The target was a DNA-binding transcriptional regulator of the MerR family from Bacillales, possibly just one domain of it.

Target sequence: MKIGELSRRTGASIRSLRYYEAQGLIAPLRESNGYREYSPMAEDQVRTIRFYLQLGLTTEQIAGFLNCVLSRPETFCTEVLPVYESKLADIEAQIAQLKRIRDNLVDRISSFRGESEQGEGVSTRDERSERYEF

Its site was largely helical, with a hydrophobic stretch (Ile49, Phe65, Leu66, Val69, Leu70) beside Met41, Asp44, Gln45 and Thr48. A loop carrying Leu25, Ala27 and Pro28 lay on one flank, with Pro73, Glu74, Phe76 and Cys77 on the other.

The starting binder, an 85-residue helical miniprotein: NHHEEEEDEEMEEELKKFSRAQLEFLLKMKEWALNILEYNVSKTEQKIKNGEDTEENRKKLKMFKKNKKKAERQIKIVKKVLKEQ

Predicted complex (target, then binder):
Amino acid sequence: MKIGELSRRTGASIRSLRYYEAQGLIAPLRESNGYREYSPMAEDQVRTIRFYLQLGLTTEQIAGFLNCVLSRPETFCTEVLPVYESKLADIEAQIAQLKRIRDNLVDRISSFRGESEQGEGVSTRDERSERYEF
Amino acid sequence: NHHEEEEDEEMEEELKKFSRAQLEFLLKMKEWALNILEYNVSKTEQKIKNGEDTEENRKKLKMFKKNKKKAERQIKIVKKVLKEQ
């Protein structure tokens, strides 16, 4: 496939694809007649590159992983494991924070509905709504 | 040669310990590396043929060809183990 189709299939910009090629992460099958043609394999490779970048790996770390794959024929390369674990911990922390925000918002909505039902005759003393933080 | 055959047999035995999913992932990674090596061999050969026959380019070509053969051999072994599962 040509670089334009690879871009459309993967969602990576043509500029990003050229950068990945320059970093030695993807390669065309050949450059006959000045045209770059990529195998169907390149689609999976680009998706994998983008996944690793989202996890916080650099293109240099991804290239190092490929080199490690050749050097250790009978084992998996585990150099990316600390990056996976760190990113998982970050994601879990974000989920926990979003759950706390959701729960606080639910409580605030309930408080407004409770205050609205009891709002008849409410004075400026409800300014102590600061207590809702407790 | 006998040394390479011993390494291949050791690799095959270790690979049999992996799940099918692990072997398929490993195969994809080795095929990725092979694709890059194939391109680098072709590109370096073209440079040498086009007048850039330098010691640096000859050294790079030798390295890429060595690693390409290594990747091809390893891919064959992974595919063999996958077939046997």

All structures and binding outcomes here were computed, not measured. Each design was built on and compared with the best one so far, called the reference.

The first design was W32Y+N35Q, in the binder's second helix. Trp32 hydrogen-bonded to the backbone of target Leu25 and packed against Leu25, Gln45, Thr48, Ile49 and Leu66, while Asn35 only grazed Ala27, Met41 and Gln45. The pair was expected to weaken binding greatly. No reliable bound arrangement emerged. Tyrosine may have been a poor stand-in for the larger indole, although the two substitutions could not be separated.

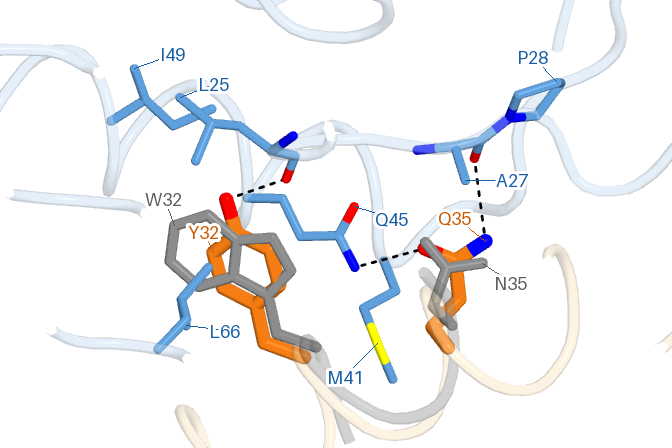
W32Y+N35Q near target Leu25, Met41, Gln45, Ile49 and Leu66, with old side chains gray, new ones orange and target residues blue. Throughout, dashed lines are the polar contacts of just the one model drawn; the discussion ignores those that don't recur across predictions.

Q22E, in the same helix, changed a glutamine resting on target Phe76. With it introduced, predicted binding stayed about the same. Glutamate kept that contact, probably because its similar shape mattered more than its charge.

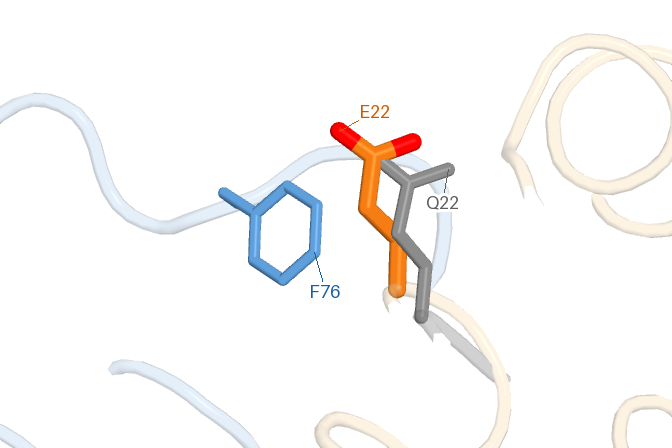
Q22E beside target Phe76.

F25L replaced the binder's Phe25, which also leaned on target Phe76. Applied to this binder, it was predicted to be neutral. Leucine still packed there, suggesting that ring stacking was unnecessary.

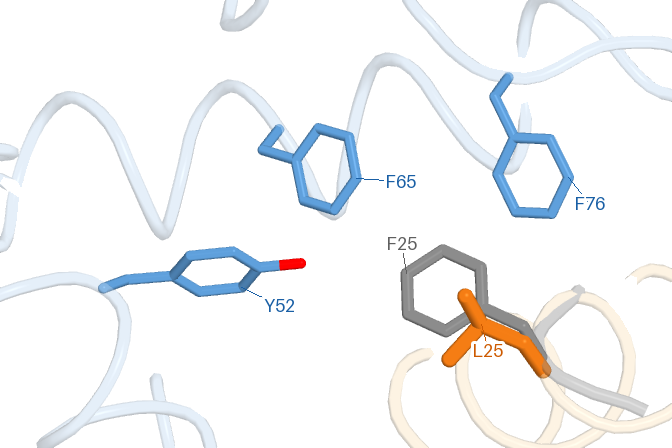
F25L with target Tyr52, Phe65 and Phe76.

E31F put an aromatic ring in place of the binder's Glu31, which lay against target Met41. A look at the prediction showed that it hardly moved binding. The phenylalanine only brushed Met41, so it probably buried little of its hydrophobic surface.

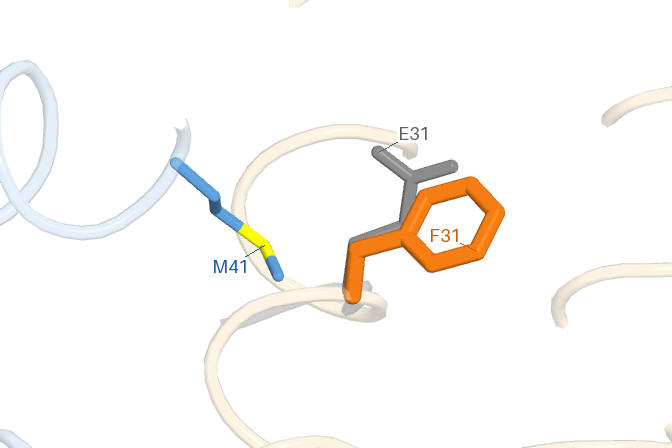
E31F next to target Met41.

W32G removed the tryptophan side chain that reached from target Leu25 to Leu66. Predicted affinity for the target worsened sharply. The complex could no longer be modelled with confidence, and this time position 32 alone was responsible. Glycine would give up both the packing and the indole hydrogen bond, and might also loosen the helix.

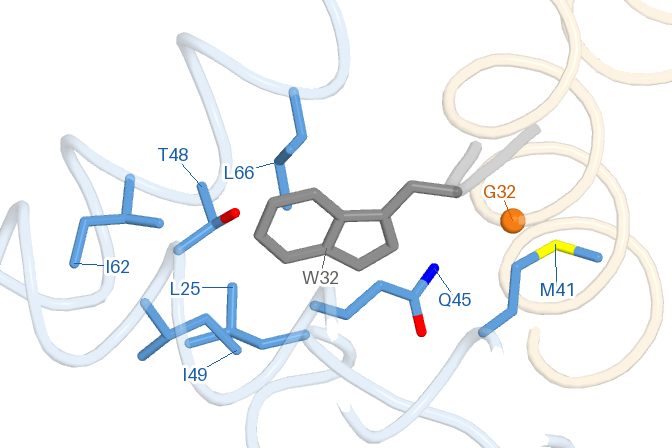
W32G among target Leu25, Gln45, Thr48, Ile49 and Leu66.

E14D shortened an acidic residue in the binder's first helix that touched target Glu74. It was expected to leave binding as it was. Aspartate kept the contact and brought its negative charge close to that of Glu74, a pairing perhaps softened by solvent at the interface edge.

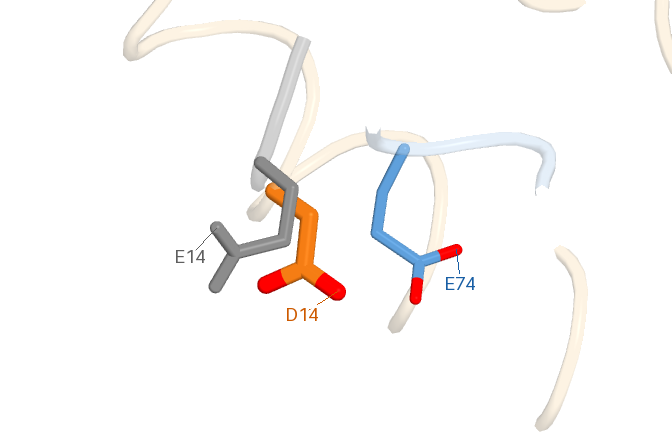
E14D beside target Glu74.

Y39N replaced a tyrosine farther along the binder's second helix, packed on target Ala27 and Pro28. With asparagine there, modelled binding weakened. Asn39 reached only Ala27. Binder Asn35 gained contacts with Met41 and Gln45, but at the far end Phe18 lost target Glu74, and Gln22 and Phe25 lost Phe76. The broad ring had probably helped seat the whole helix.

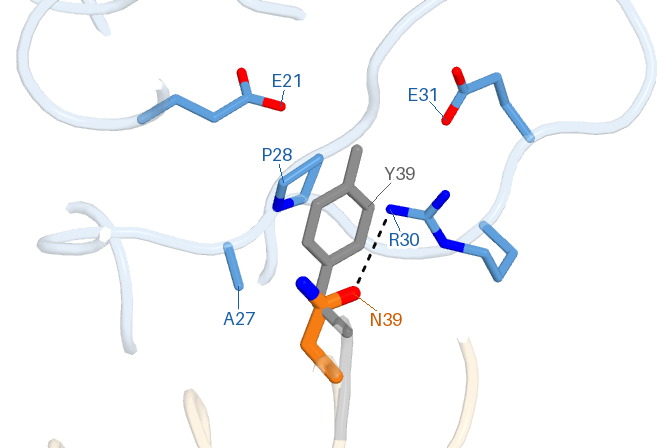
Y39N with target Ala27, Pro28 and Glu31.

N35A trimmed the binder asparagine that skimmed target Ala27, Met41 and Gln45. It was predicted to be neutral for binding. Alanine made the same faint contacts, so the amide seemed dispensable.

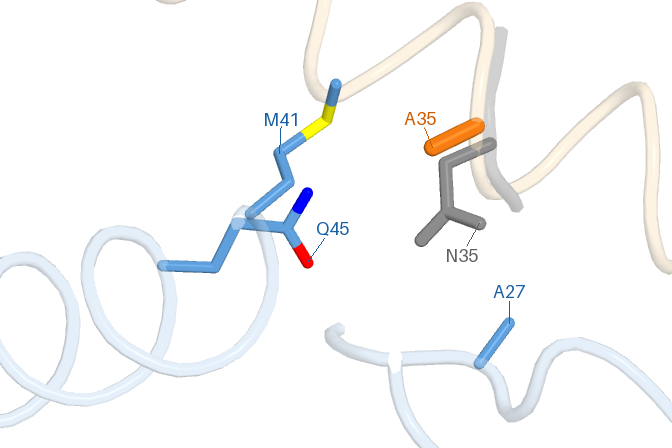
N35A near target Ala27, Met41 and Gln45.

E31Q removed the charge from the binder glutamate lying on target Met41. In the prediction, it made no real difference to binding. Glutamine only grazed Met41, suggesting that neither the charge nor the closer contact had contributed much.

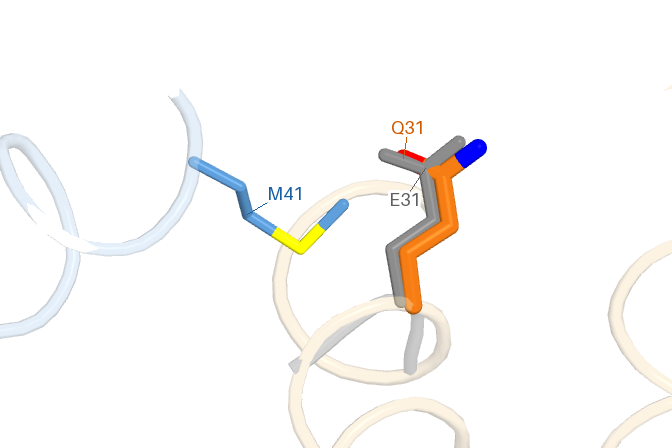
E31Q next to target Met41.

E31Y swapped that same glutamate, again beside target Met41, for tyrosine. Computed affinity was maintained. Tyrosine also made only a glancing contact. With acidic, amide and aromatic side chains all faring alike, the position looked peripheral.

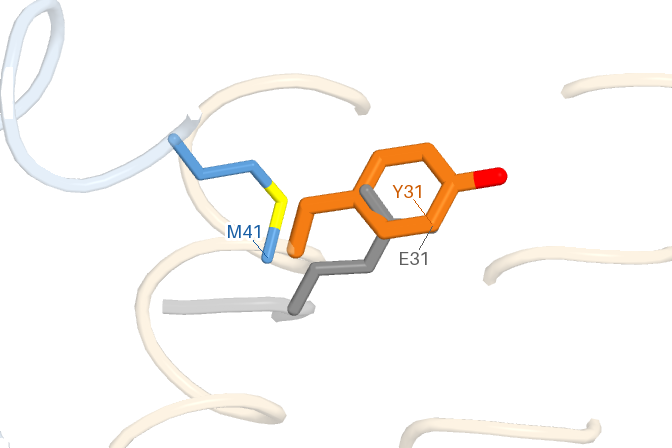
E31Y next to target Met41.

F25H+K30R changed the binder phenylalanine on target Phe76 and a lysine that packed on target Val69 and hydrogen-bonded to its backbone. Together they were expected to leave binding essentially unchanged. His25 stayed on Phe76, while Arg30 packed against both Val69 and Pro73 and bonded to their backbones. The added hydrogen bonding may only have repaid the cost of shedding water, or the two substitutions may have offset each other.

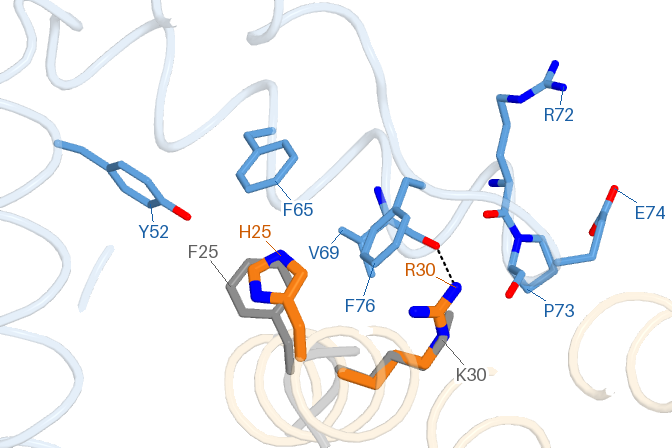
F25H+K30R with target Phe65, Val69, Pro73 and Phe76.

A33V enlarged the alanine next to the binder's Trp32, which touched target Leu70. Once valine was introduced, predicted binding improved. Val33 packed on Leu66 and Val69. Binder Asn67 and Lys70, in the third helix, came against target Leu70, and Lys28 against Asp44, though Ile36 lost target Ile26. The branched side chain probably filled hydrophobic space that alanine had left open. This design became the reference.

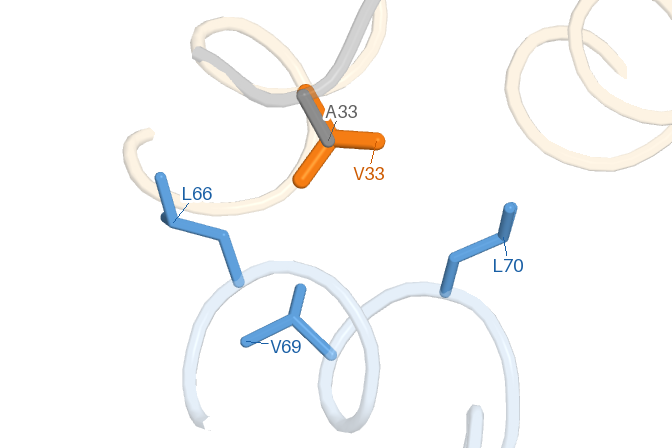
A33V with target Leu66, Val69 and Leu70.

K30L replaced the binder lysine that lay on target Val69 and bonded to its backbone. Applied to the new reference, it was predicted to be beneficial. Leucine gave up the hydrogen bond but kept the packing. Nearby, binder Leu26 gained target Pro73 and Asn35 bonded to Gln45, while Val33 lost Val69 and Lys28 no longer packed on Asp44. Since arginine had brought no gain in its paired design, an uncharged, nonpolar side chain seemed better suited to this surface. K30L was carried forward with A33V.

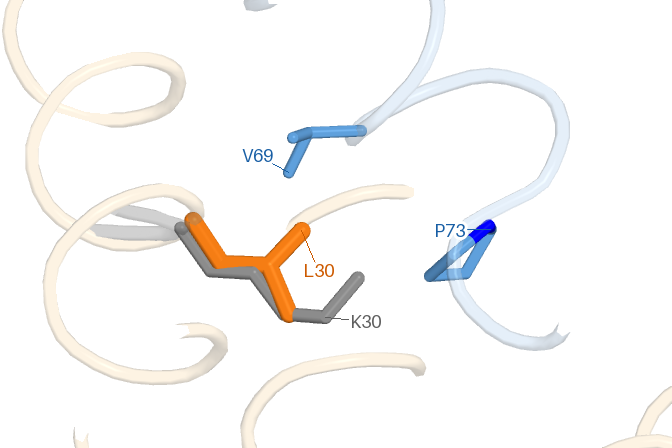
K30L with target Val69 and Pro73.

L26I+K28F changed two more residues of the second helix. In the reference, Leu26 packed on target Pro73 and Lys28 formed a salt bridge with target Asp44. The prediction for the pair showed stronger binding. Ile26 lay against Cys77, and Phe28 spread across Asp44, Gln45 and Thr48. Binder Met11 and Leu15 picked up Glu74, Gln22 moved from Phe76 to Cys77, Phe18 lost Phe76, and Phe25 lost Phe65. Broader packing may have outweighed the lost salt bridge, but neither substitution was tried alone. Both joined the reference.

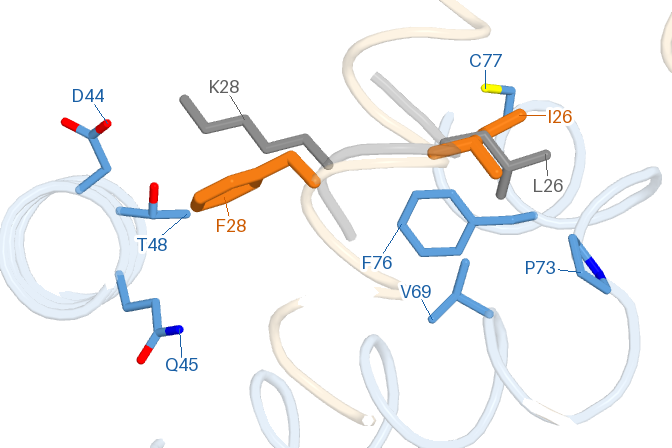
L26I+K28F with target Asp44, Gln45, Thr48, Pro73 and Cys77.

L15K+Q22H altered the binder's first-helix leucine on target Glu74 and the glutamine now on target Cys77. Predicted affinity worsened. Lys15 packed on Pro73 and made no salt bridge with Glu74, while His22 stayed on Cys77. Binder Met11, Ile26 and Leu30 lost their contacts with Glu74, Cys77 and Pro73, respectively. This flank seemed to have loosened, though either substitution could have been the cause, and the reference stood.

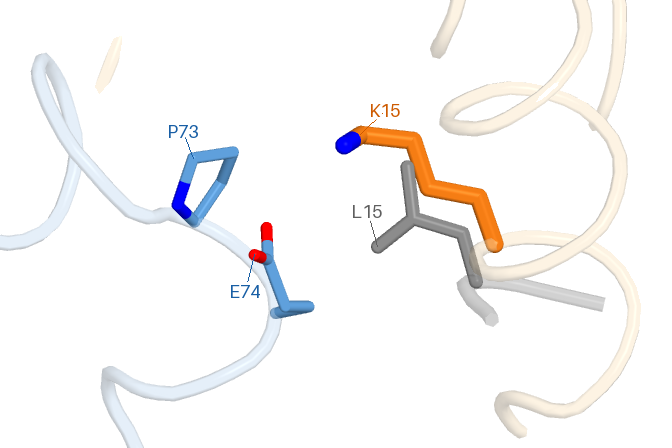
L15K with target Pro73 and Glu74.

W32S put a small polar residue in place of the binder tryptophan, which still bonded to the backbone of target Leu25 and packed on Gln45, Thr48, Ile49 and Leu66. It was expected to weaken binding severely. Serine touched and hydrogen-bonded to Gln45 but reached none of the others. As with glycine, the likely problem was the space left by the indole, for which a new polar contact was little compensation.

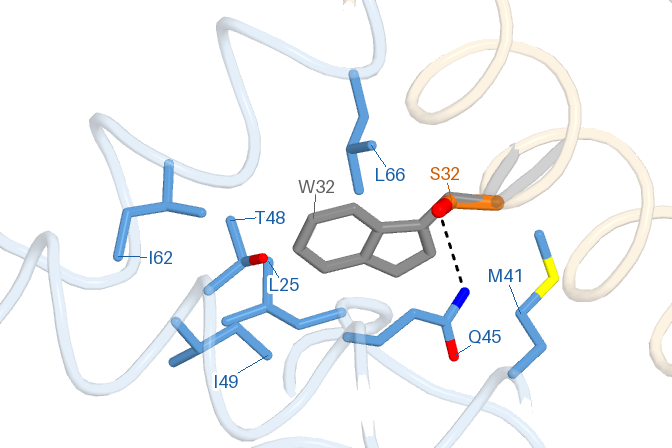
W32S among target Leu25, Gln45, Thr48, Ile49 and Leu66.

Q74N shortened a glutamine in the binder's third helix that bonded to the backbone of target Leu70 and packed on Pro73. With it in place, predicted binding stayed about level. Asparagine kept both interactions and also bonded to the backbone of Val69. Binder Phe18 gained Cys77, but Ile26, Leu30 and Asn35 lost contacts, so the gains and losses may have cancelled. It was not carried forward.

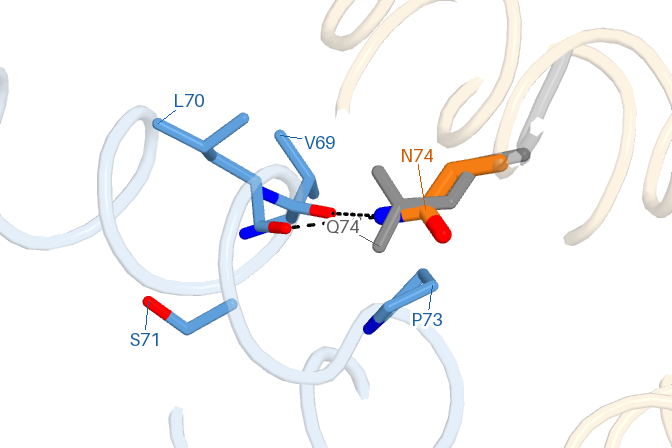
Q74N with target Val69, Leu70, Ser71 and Pro73.

The best design overall was therefore L26I+K28F+K30L+A33V, with a confidently modelled interface and far better predicted binding than the starting binder.

Final sequence: NHHEEEEDEEMEEELKKFSRAQLEFILFMLEWVLNILEYNVSKTEQKIKNGEDTEENRKKLKMFKKNKKKAERQIKIVKKVLKEQ

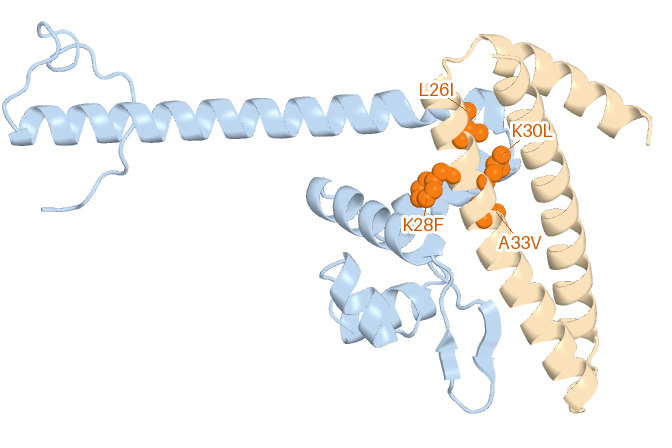
The final complex, with the target pale blue, the binder pale orange and the side chains that differ from the start as orange spheres.

For this target, the predictions favored a helix with a broad hydrophobic face built around binder Trp32, which packed on target Gln45, Thr48, Ile49 and Leu66 and bonded to the backbone of Leu25. Beside it, they preferred valine at binder position 33 against Leu66 and Leu70, and leucine at 30 against Val69 and Pro73. Ile26 on Cys77 and Phe28 across Asp44, Gln45 and Thr48 were favored as a pair. Binder Tyr39 was worth keeping on Ala27 and Pro28, and in the final model it also hydrogen-bonded to target Glu31. Binder Met29 lay on Phe65, Leu66, Val69 and Phe76, but was never varied.

Binder positions 14, 25, 31, 35 and 74 tolerated the substitutions tried alone there, as did 22 with glutamate, and extra backbone hydrogen bonds brought no predicted gain. The changes to avoid were shrinking Trp32, trading Tyr39 for a small polar residue, and the combinations W32Y+N35Q and L15K+Q22H.